Biochemist: A loop glutamate stands out at this site, its charge sitting beside a row of hydrophobic strand residues. The target is a putative Crp/Fnr family transcriptional regulator from Alphaproteobacteria: MSPKQDWTHAFPPLRQLPDEVFAQLRDASLIVELPEGSRIFGPGQAPESFLLLLEGTIRVQQTSESGREIVLYRVQAGESCALTTACLMGYEEYQAEGVAETRIRAVAIPRALFDRLIASSREFRQFVFTAFSRRVTNLFRVIEEVAFERIDVRLAQKLLALAGTKLQVVATHQDLANELGSAREVISRQLNEFARRGWLRIARGTVEITDGPALSRLAHHG

The starting binder is a nanobody: QVQLVETGGGLVQTGGSLRLSCKASGRPIVELTVGWFRQAPGKERDFVAKILALVPYATYADSVKGRFTISRDNASNMVYLLMNNLKPEDTAVYYCAAGEGVSDDENGESDFDYWGQGTQVTVSS

Structure prediction before any mutation:
Amino acid sequence: MSPKQDWTHAFPPLRQLPDEVFAQLRDASLIVELPEGSRIFGPGQAPESFLLLLEGTIRVQQTSESGREIVLYRVQAGESCALTTACLMGYEEYQAEGVAETRIRAVAIPRALFDRLIASSREFRQFVFTAFSRRVTNLFRVIEEVAFERIDVRLAQKLLALAGTKLQVVATHQDLANELGSAREVISRQLNEFARRGWLRIARGTVEITDGPALSRLAHHG
Amino acid sequence: QVQLVETGGGLVQTGGSLRLSCKASGRPIVELTVGWFRQAPGKERDFVAKILALVPYATYADSVKGRFTISRDNASNMVYLLMNNLKPEDTAVYYCAAGEGVSDDENGESDFDYWGQGTQVTVSS
Repeated sequence: MSPKQDWTHAFPPLRQLPDEVFAQLRDASLIVELPEGSRIFGPGQAPESFLLLLEGTIRVQQTSESGREIVLYRVQAGESCALTTACLMGYEEYQAEGVAETRIRAVAIPRALFDRLIASSREFRQFVFTAFSRRVTNLFRVIEEVAFERIDVRLAQKLLALAGTKLQVVATHQDLANELGSAREVISRQLNEFARRGWLRIARGTVEITDGPALSRLAHHG
Repeated sequence: QVQLVETGGGLVQTGGSLRLSCKASGRPIVELTVGWFRQAPGKERDFVAKILALVPYATYADSVKGRFTISRDNASNMVYLLMNNLKPEDTAVYYCAAGEGVSDDENGESDFDYWGQGTQVTVSS
């Protein structure tokens, strides 16, 4: 571990690994730092490492044949990338791209070590599979939302998620359309309707939530 | 330890292309940040490009962006520098270098621990 930080505190299950396994991870893994906008991986590339995100956000996305970008999911600090796990385990090339949405720091576990530990350490396997299973479950939730929920409900949910503790979302209408797998015009119409109701205010490149309770009631009750 | 051997240098006309190769031995090349530097006669050795260890992220000197592409082939333990649209000012001895750094900066000679012997690239008018 070149910066010599104990990065394992960001990943509590790894602290339960046998000492010799933990030492292998510490000694062979590198901490990678990349600026906002960096493409971490993309279509046609094979994964070279298993990434554990320490800081920042990675957006995993795919571009349709029409050129429309669809956000599949985000990797947050404390998480690993499910697509990378799938490609490592299946010996597959990526079919989507990962882009640094912020500056990131990540632990890169070399592929050779990943392969060895998957084969030899039950604890490491459980860590990887638990993280992967959690992501798969979340993706099923997204599929259910796309298949069954109205676009107004989905937009309300996305706005609340992106705003976090702030009352402001920094995103264009196209950005929001990409998040929801929808057309920009549909999203613009819906945002304007929310604004007409007094639930939000639209400005260039931003959306400010002005009636959080109303937006939340739609997001949770349909 | 790590040994690096460059090949692929030569004489090429302005506007032409060359591909330099760097073969690593001693360690898997994917575990090293590998870069290219060049030194023109009477000049300091300048950063050209690098590809980071363990992620397929590359960075380039401004003077070569859009013309040069660095890539890694892990099966052959090789790093390549594809140089397109070559200009006379690209004439230099090109060196492959490797180190442990894994950030988008750290592009100085002191950030790299292992060096090849160099290969000459000459771009004629």

Structural biologist: That glutamate is the target's E48, which meets the binder's V30, R72 and N74, numbering sequentially rather than by an antibody scheme. Every structure and binding verdict here comes from computation, not measurement. Each design is made from, and compared with, the best so far: the incumbent.

Biochemist: In the binder's CDR2, Y57 rests against the target's L34 and S38. Is Y57L harmful or helpful?

Structural biologist: Harmful, the predictions say. Leucine reaches the same residues, so the contacts don't explain it. Perhaps a broad aromatic ring covers this surface better.

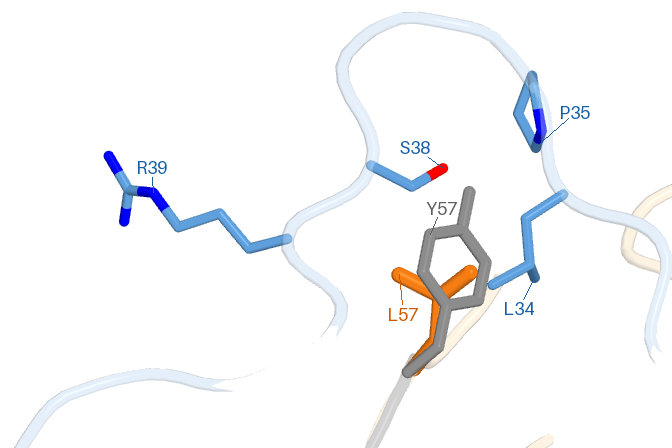
Y57L beside the target's L34, P35, S38 and R39, with the old side chain gray, the new one orange and target residues blue. Only one of the repeated predictions is pictured each time, with dashes for its possible hydrogen bonds; only those that persist from model to model count as bonds in the text.

Biochemist: Its neighbour P56 lies against the target's I40 and Q45. Any binding penalty from P56S?

Structural biologist: None predicted, and no bonus either. Serine gives up that packing but hydrogen-bonds to the target's E48, while binder Y57 picks up target P35. The changes may cancel, and proline stays.

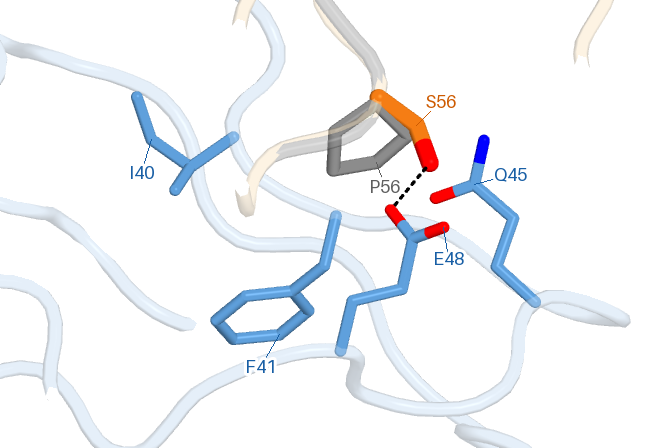
P56S with the target's I40, F41, Q45 and E48.

Biochemist: In CDR1, V30 leans on the target's E48. How does V30K change binding?

Structural biologist: It erodes predicted binding severely. Binder D104 gains a backbone hydrogen bond to target E33, but the lysine only grazes E48, despite its opposite charge. That glutamate already pairs with binder R72, so compact packing is probably worth more than another cation.

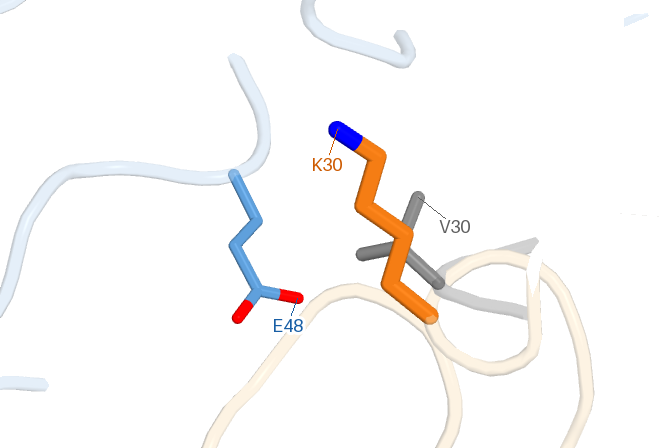
V30K with the target's E48.

Biochemist: In CDR3, V102 touches the target's L30 and V32 and hydrogen-bonds to E33, backbone to backbone. Does the V102S variant hold on as well?

Structural biologist: Yes, and even better in the model, so it becomes the incumbent. Serine loses L30 but keeps V32 and the backbone bond, and binder D104 adds its own backbone bond to E33. A smaller side chain may let the loop settle along the target's strand.

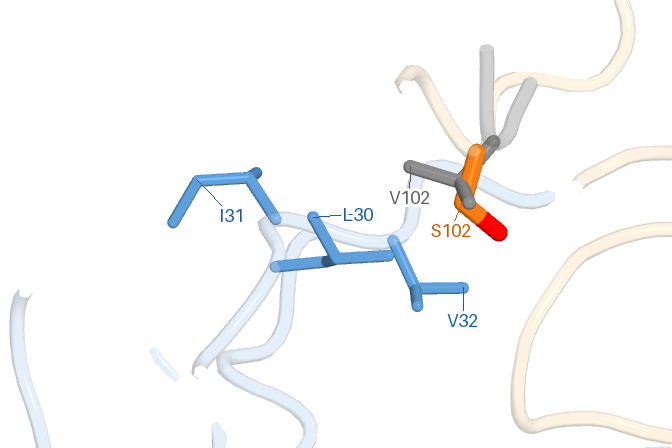
V102S with the target's L30, I31 and V32.

Biochemist: CDR2's L54 nestles against the target's L30, A108 and P110, and hydrogen-bonds through backbone to S49. CDR3's D105 sits near a like charge, target E33. What would you anticipate from L54I/D105E?

Structural biologist: A steep predicted decline. E105 forms a salt bridge with the target's R103, and binder V55 gains target L34. But I54 loses P110 and the hydrogen bond, though it touches S49. The binder's R72 also loses its salt bridge to E48, and its P56 leaves Q45. This design alone can't apportion blame between the edits.

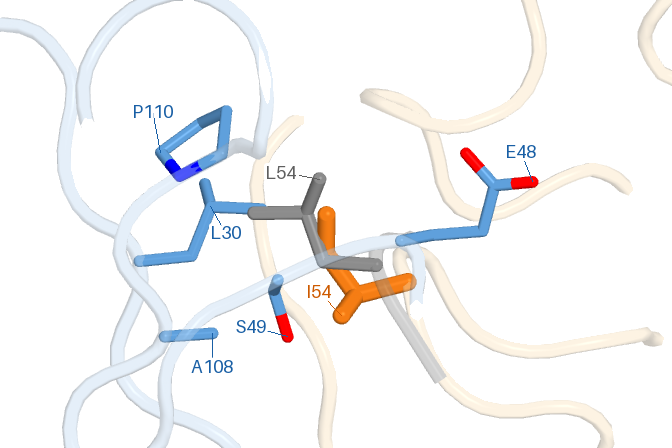
L54I with the target's L30, E48, S49, A108 and P110.

Biochemist: So the binder still has D105 near the target's E33. Is D105T harmful or helpful?

Structural biologist: Helpful, by prediction, and it joins V102S in the incumbent. Threonine merely brushes the target's R103, so the gain probably comes from removing repulsion between two carboxylates.

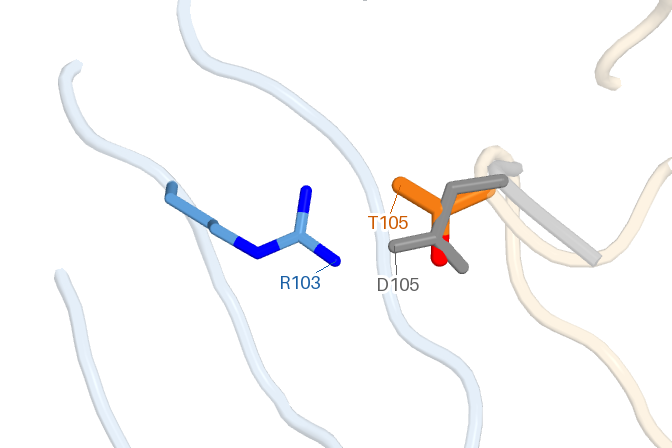
D105T with the target's R103.

Biochemist: G108 in CDR3 makes no lasting contact with the target. Any penalty from G108S?

Structural biologist: No predicted penalty, and no bonus. Serine doesn't engage the target either, which presumably explains the indifference. Glycine stays.

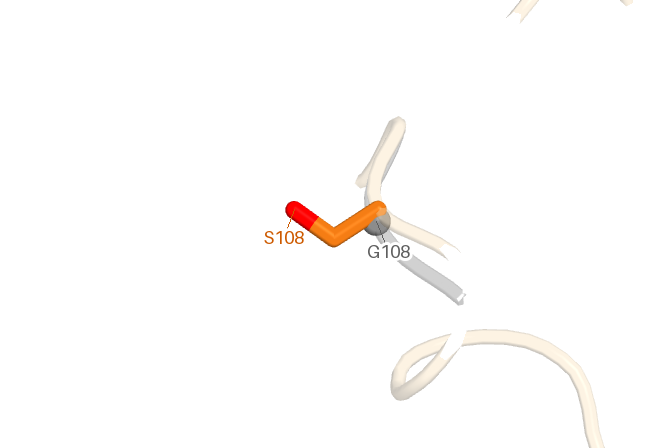
G108S, with no target residue close enough to draw.

Biochemist: The incumbent's D104 has that backbone bond to the target's E33, contacts L34 and P35, and forms a salt bridge with R103. What does D104N do?

Structural biologist: It weakens modelled binding. Neutral asparagine loses the salt bridge and only skims E33, L34 and P35. The binder's S102 and S103 lose their hydrogen bonds to E33, and S102 shifts from target V32 to L30. The charge seems to anchor this whole stretch, so aspartate stays.

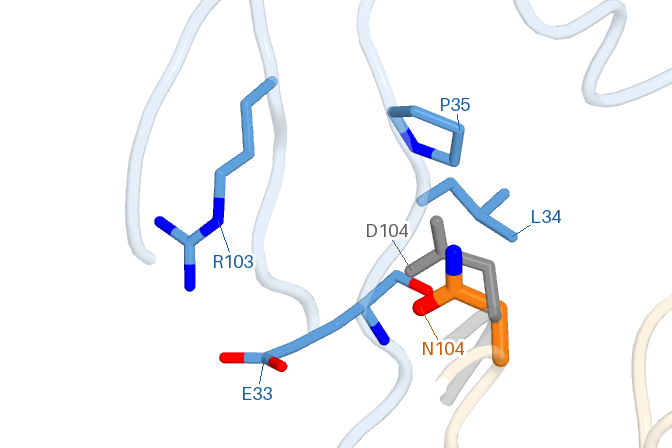
D104N with the target's E33, L34, P35 and R103.

Biochemist: In CDR3, E100 hardly reaches the target's L30, while S102 touches V32 and bonds to E33's backbone. Does E100R/S102P hold on as well as the incumbent?

Structural biologist: No, it is predicted to hold less well. R100 finds no stable partner. Proline keeps the backbone bond and contacts the target's L30, I31 and V32, but binder S103 loses its hydrogen bond to E33. Proline may constrain the loop awkwardly, though either edit could be responsible.

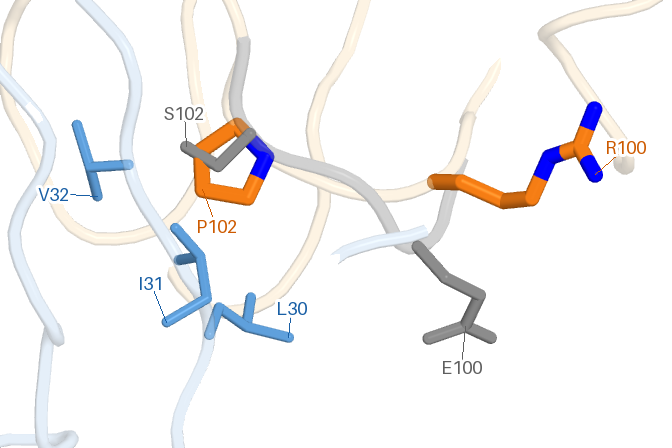
E100R/S102P with the target's L30, I31 and V32.

Biochemist: With the binder's S102 still against target V32 and E33, what would you expect from S102W?

Structural biologist: A large computed decline. Tryptophan keeps the backbone bond but lies against L30 instead of V32. The binder's V55 loses V32 too, its S103 loses the bond to E33, and its D104 leaves L34. Bulk probably displaces the neighbours, consistent with serine outdoing valine.

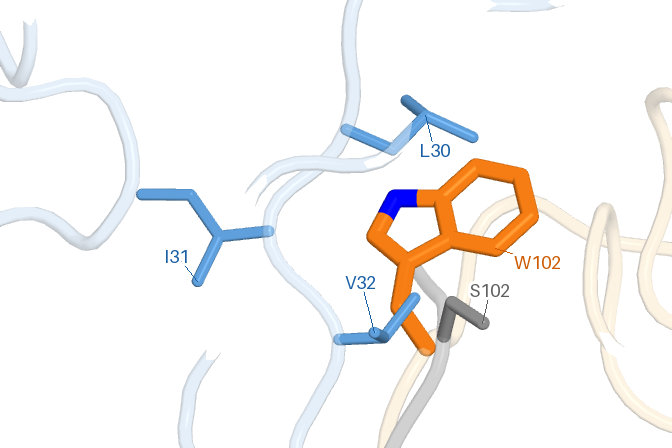
S102W with the target's L30, I31 and V32.

Biochemist: Back to the binder's L54, against target L30, A108 and P110 and bonded to S49. Is L54V harmful or helpful?

Structural biologist: Harmful, going by the model. Valine retains all those contacts and also rests on S49, so no missing partner explains it. A shorter side chain, branched next to the backbone, may fill the patch less snugly.

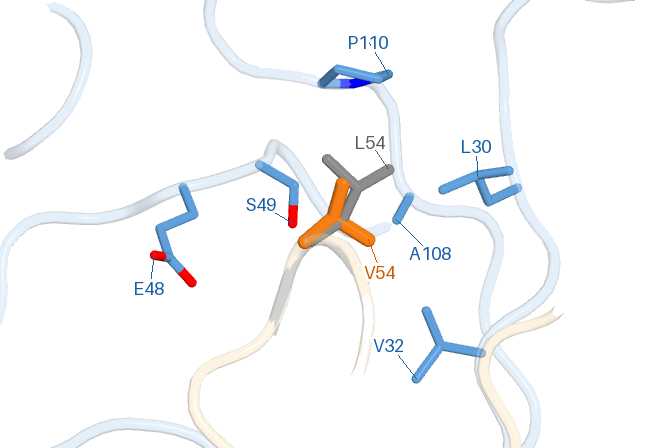
L54V with the target's L30, V32, E48, S49, A108 and P110.

Biochemist: At that same leucine, is there any penalty from L54I alone?

Structural biologist: Yes, a heavy predicted one. Isoleucine touches the target's L30, S49, A108 and P110 but loses the hydrogen bond to S49. Target L34 gains binder V55 and loses binder D104. Isoleucine matches leucine's size and shares valine's early branch, so shape is the likely problem. This edit could well account for the decline with L54I/D105E.

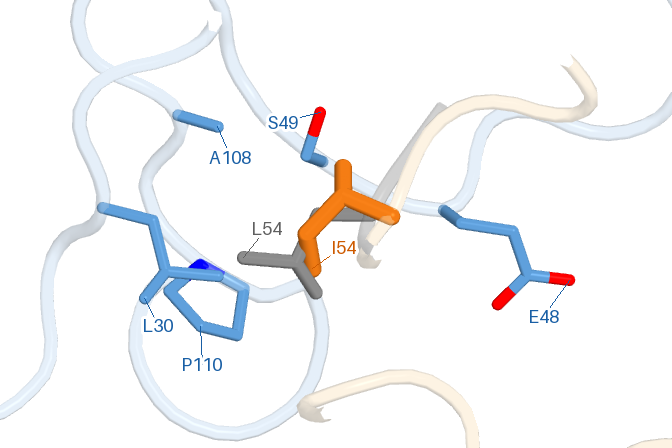
L54I with the target's L30, E48, S49, A108 and P110.

Biochemist: The binder's T105 only brushes the target's R103. How does T105W change binding?

Structural biologist: It erodes binding, as computed. Tryptophan settles against the target's E33, but binder S103 loses its hydrogen bond there, and the binder's Y57 and D104 lose P35 and L34, respectively. The ring probably crowds a spot better suited to something small and neutral.

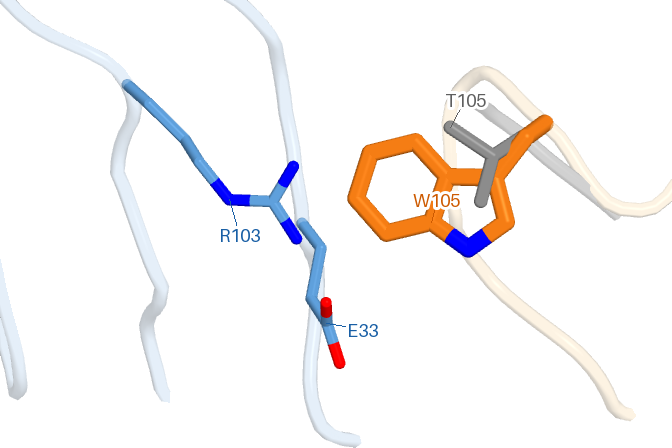
T105W with the target's E33 and R103.

Biochemist: The binder's E100 still hardly reaches target L30, and its G101 has no consistent contact. Does E100R/G101W hold on as well?

Structural biologist: Yes, and even better by prediction, making it the incumbent. R100 now hydrogen-bonds to the backbone of the target's helical D27 and A28, while W101 just grazes L30. The binder's E31 gains target P110, and its L54 packs against S49. Arginine found no partner alongside S102P, so tryptophan may help position it, but neither edit is tested alone.

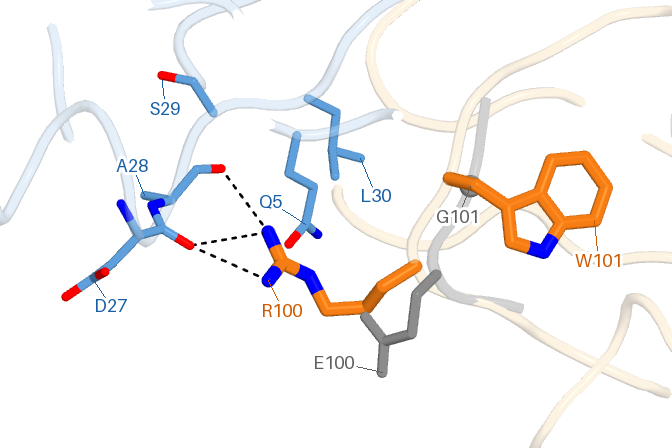
E100R/G101W with the target's Q5, D27, A28, S29 and L30.

Biochemist: CDR2's V55 sits on the target's V32. What do you anticipate from V55I?

Structural biologist: Essentially no predicted change. Isoleucine keeps V32 and also reaches the target's L51, but that extra contact apparently adds little. Valine stays.

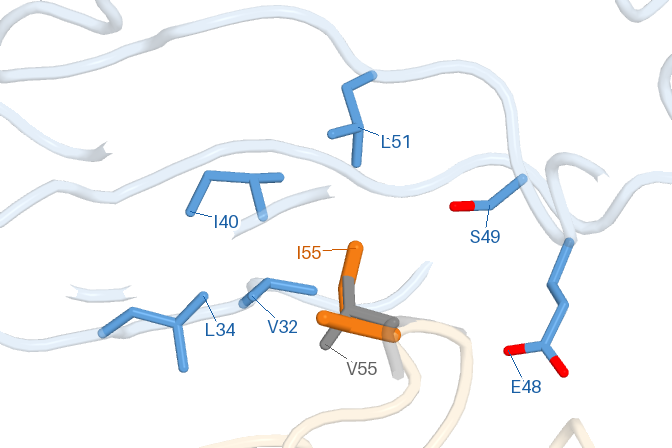
V55I with the target's V32, L34, I40, E48, S49 and L51.

Biochemist: Which design comes out best overall?

Structural biologist: The one carrying E100R/G101W/V102S/D105T, all in CDR3. It is predicted to bind far better than the start, with a confidently modelled interface: QVQLVETGGGLVQTGGSLRLSCKASGRPIVELTVGWFRQAPGKERDFVAKILALVPYATYADSVKGRFTISRDNASNMVYLLMNNLKPEDTAVYYCAAGRWSSDTENGESDFDYWGQGTQVTVSS

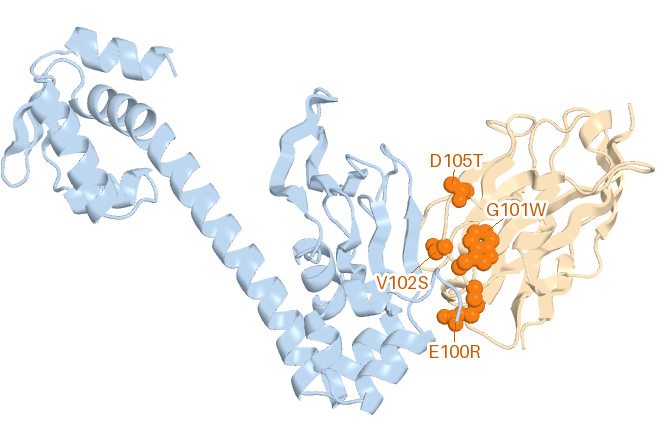
The final complex, with the target pale blue, the binder pale orange and side chains that differ from the start as orange spheres.

Biochemist: So what does this target want from a binder?

Structural biologist: The predictions favor leucine at binder position 54, on the patch formed by the target's L30, S49, A108 and P110. Beside it they favor valine or isoleucine at 55, against target V32, and tyrosine at 57, over target L34, P35 and S38. Position 56 accepts proline or serine. Around the target's E48, they favor compact V30, with R72 and N74 supplying polar bonds, though those two are never varied.

In CDR3, they favor a small serine at 102 and aspartate at 104, both bonded to the backbone of target E33, with S103 also bonding to that residue and the aspartate paired with target R103. Position 105 does best small and neutral, and R100 with W101, taken as a pair, extends the interface to the target's helix.

They disfavor lysine at 30, valine or isoleucine at 54, leucine at 57, tryptophan at 102 or 105, aspartate at 105 and losing the charge at 104. A new contact seldom seems to pay here if it disturbs the hydrogen bonds to the target's E33 or S49.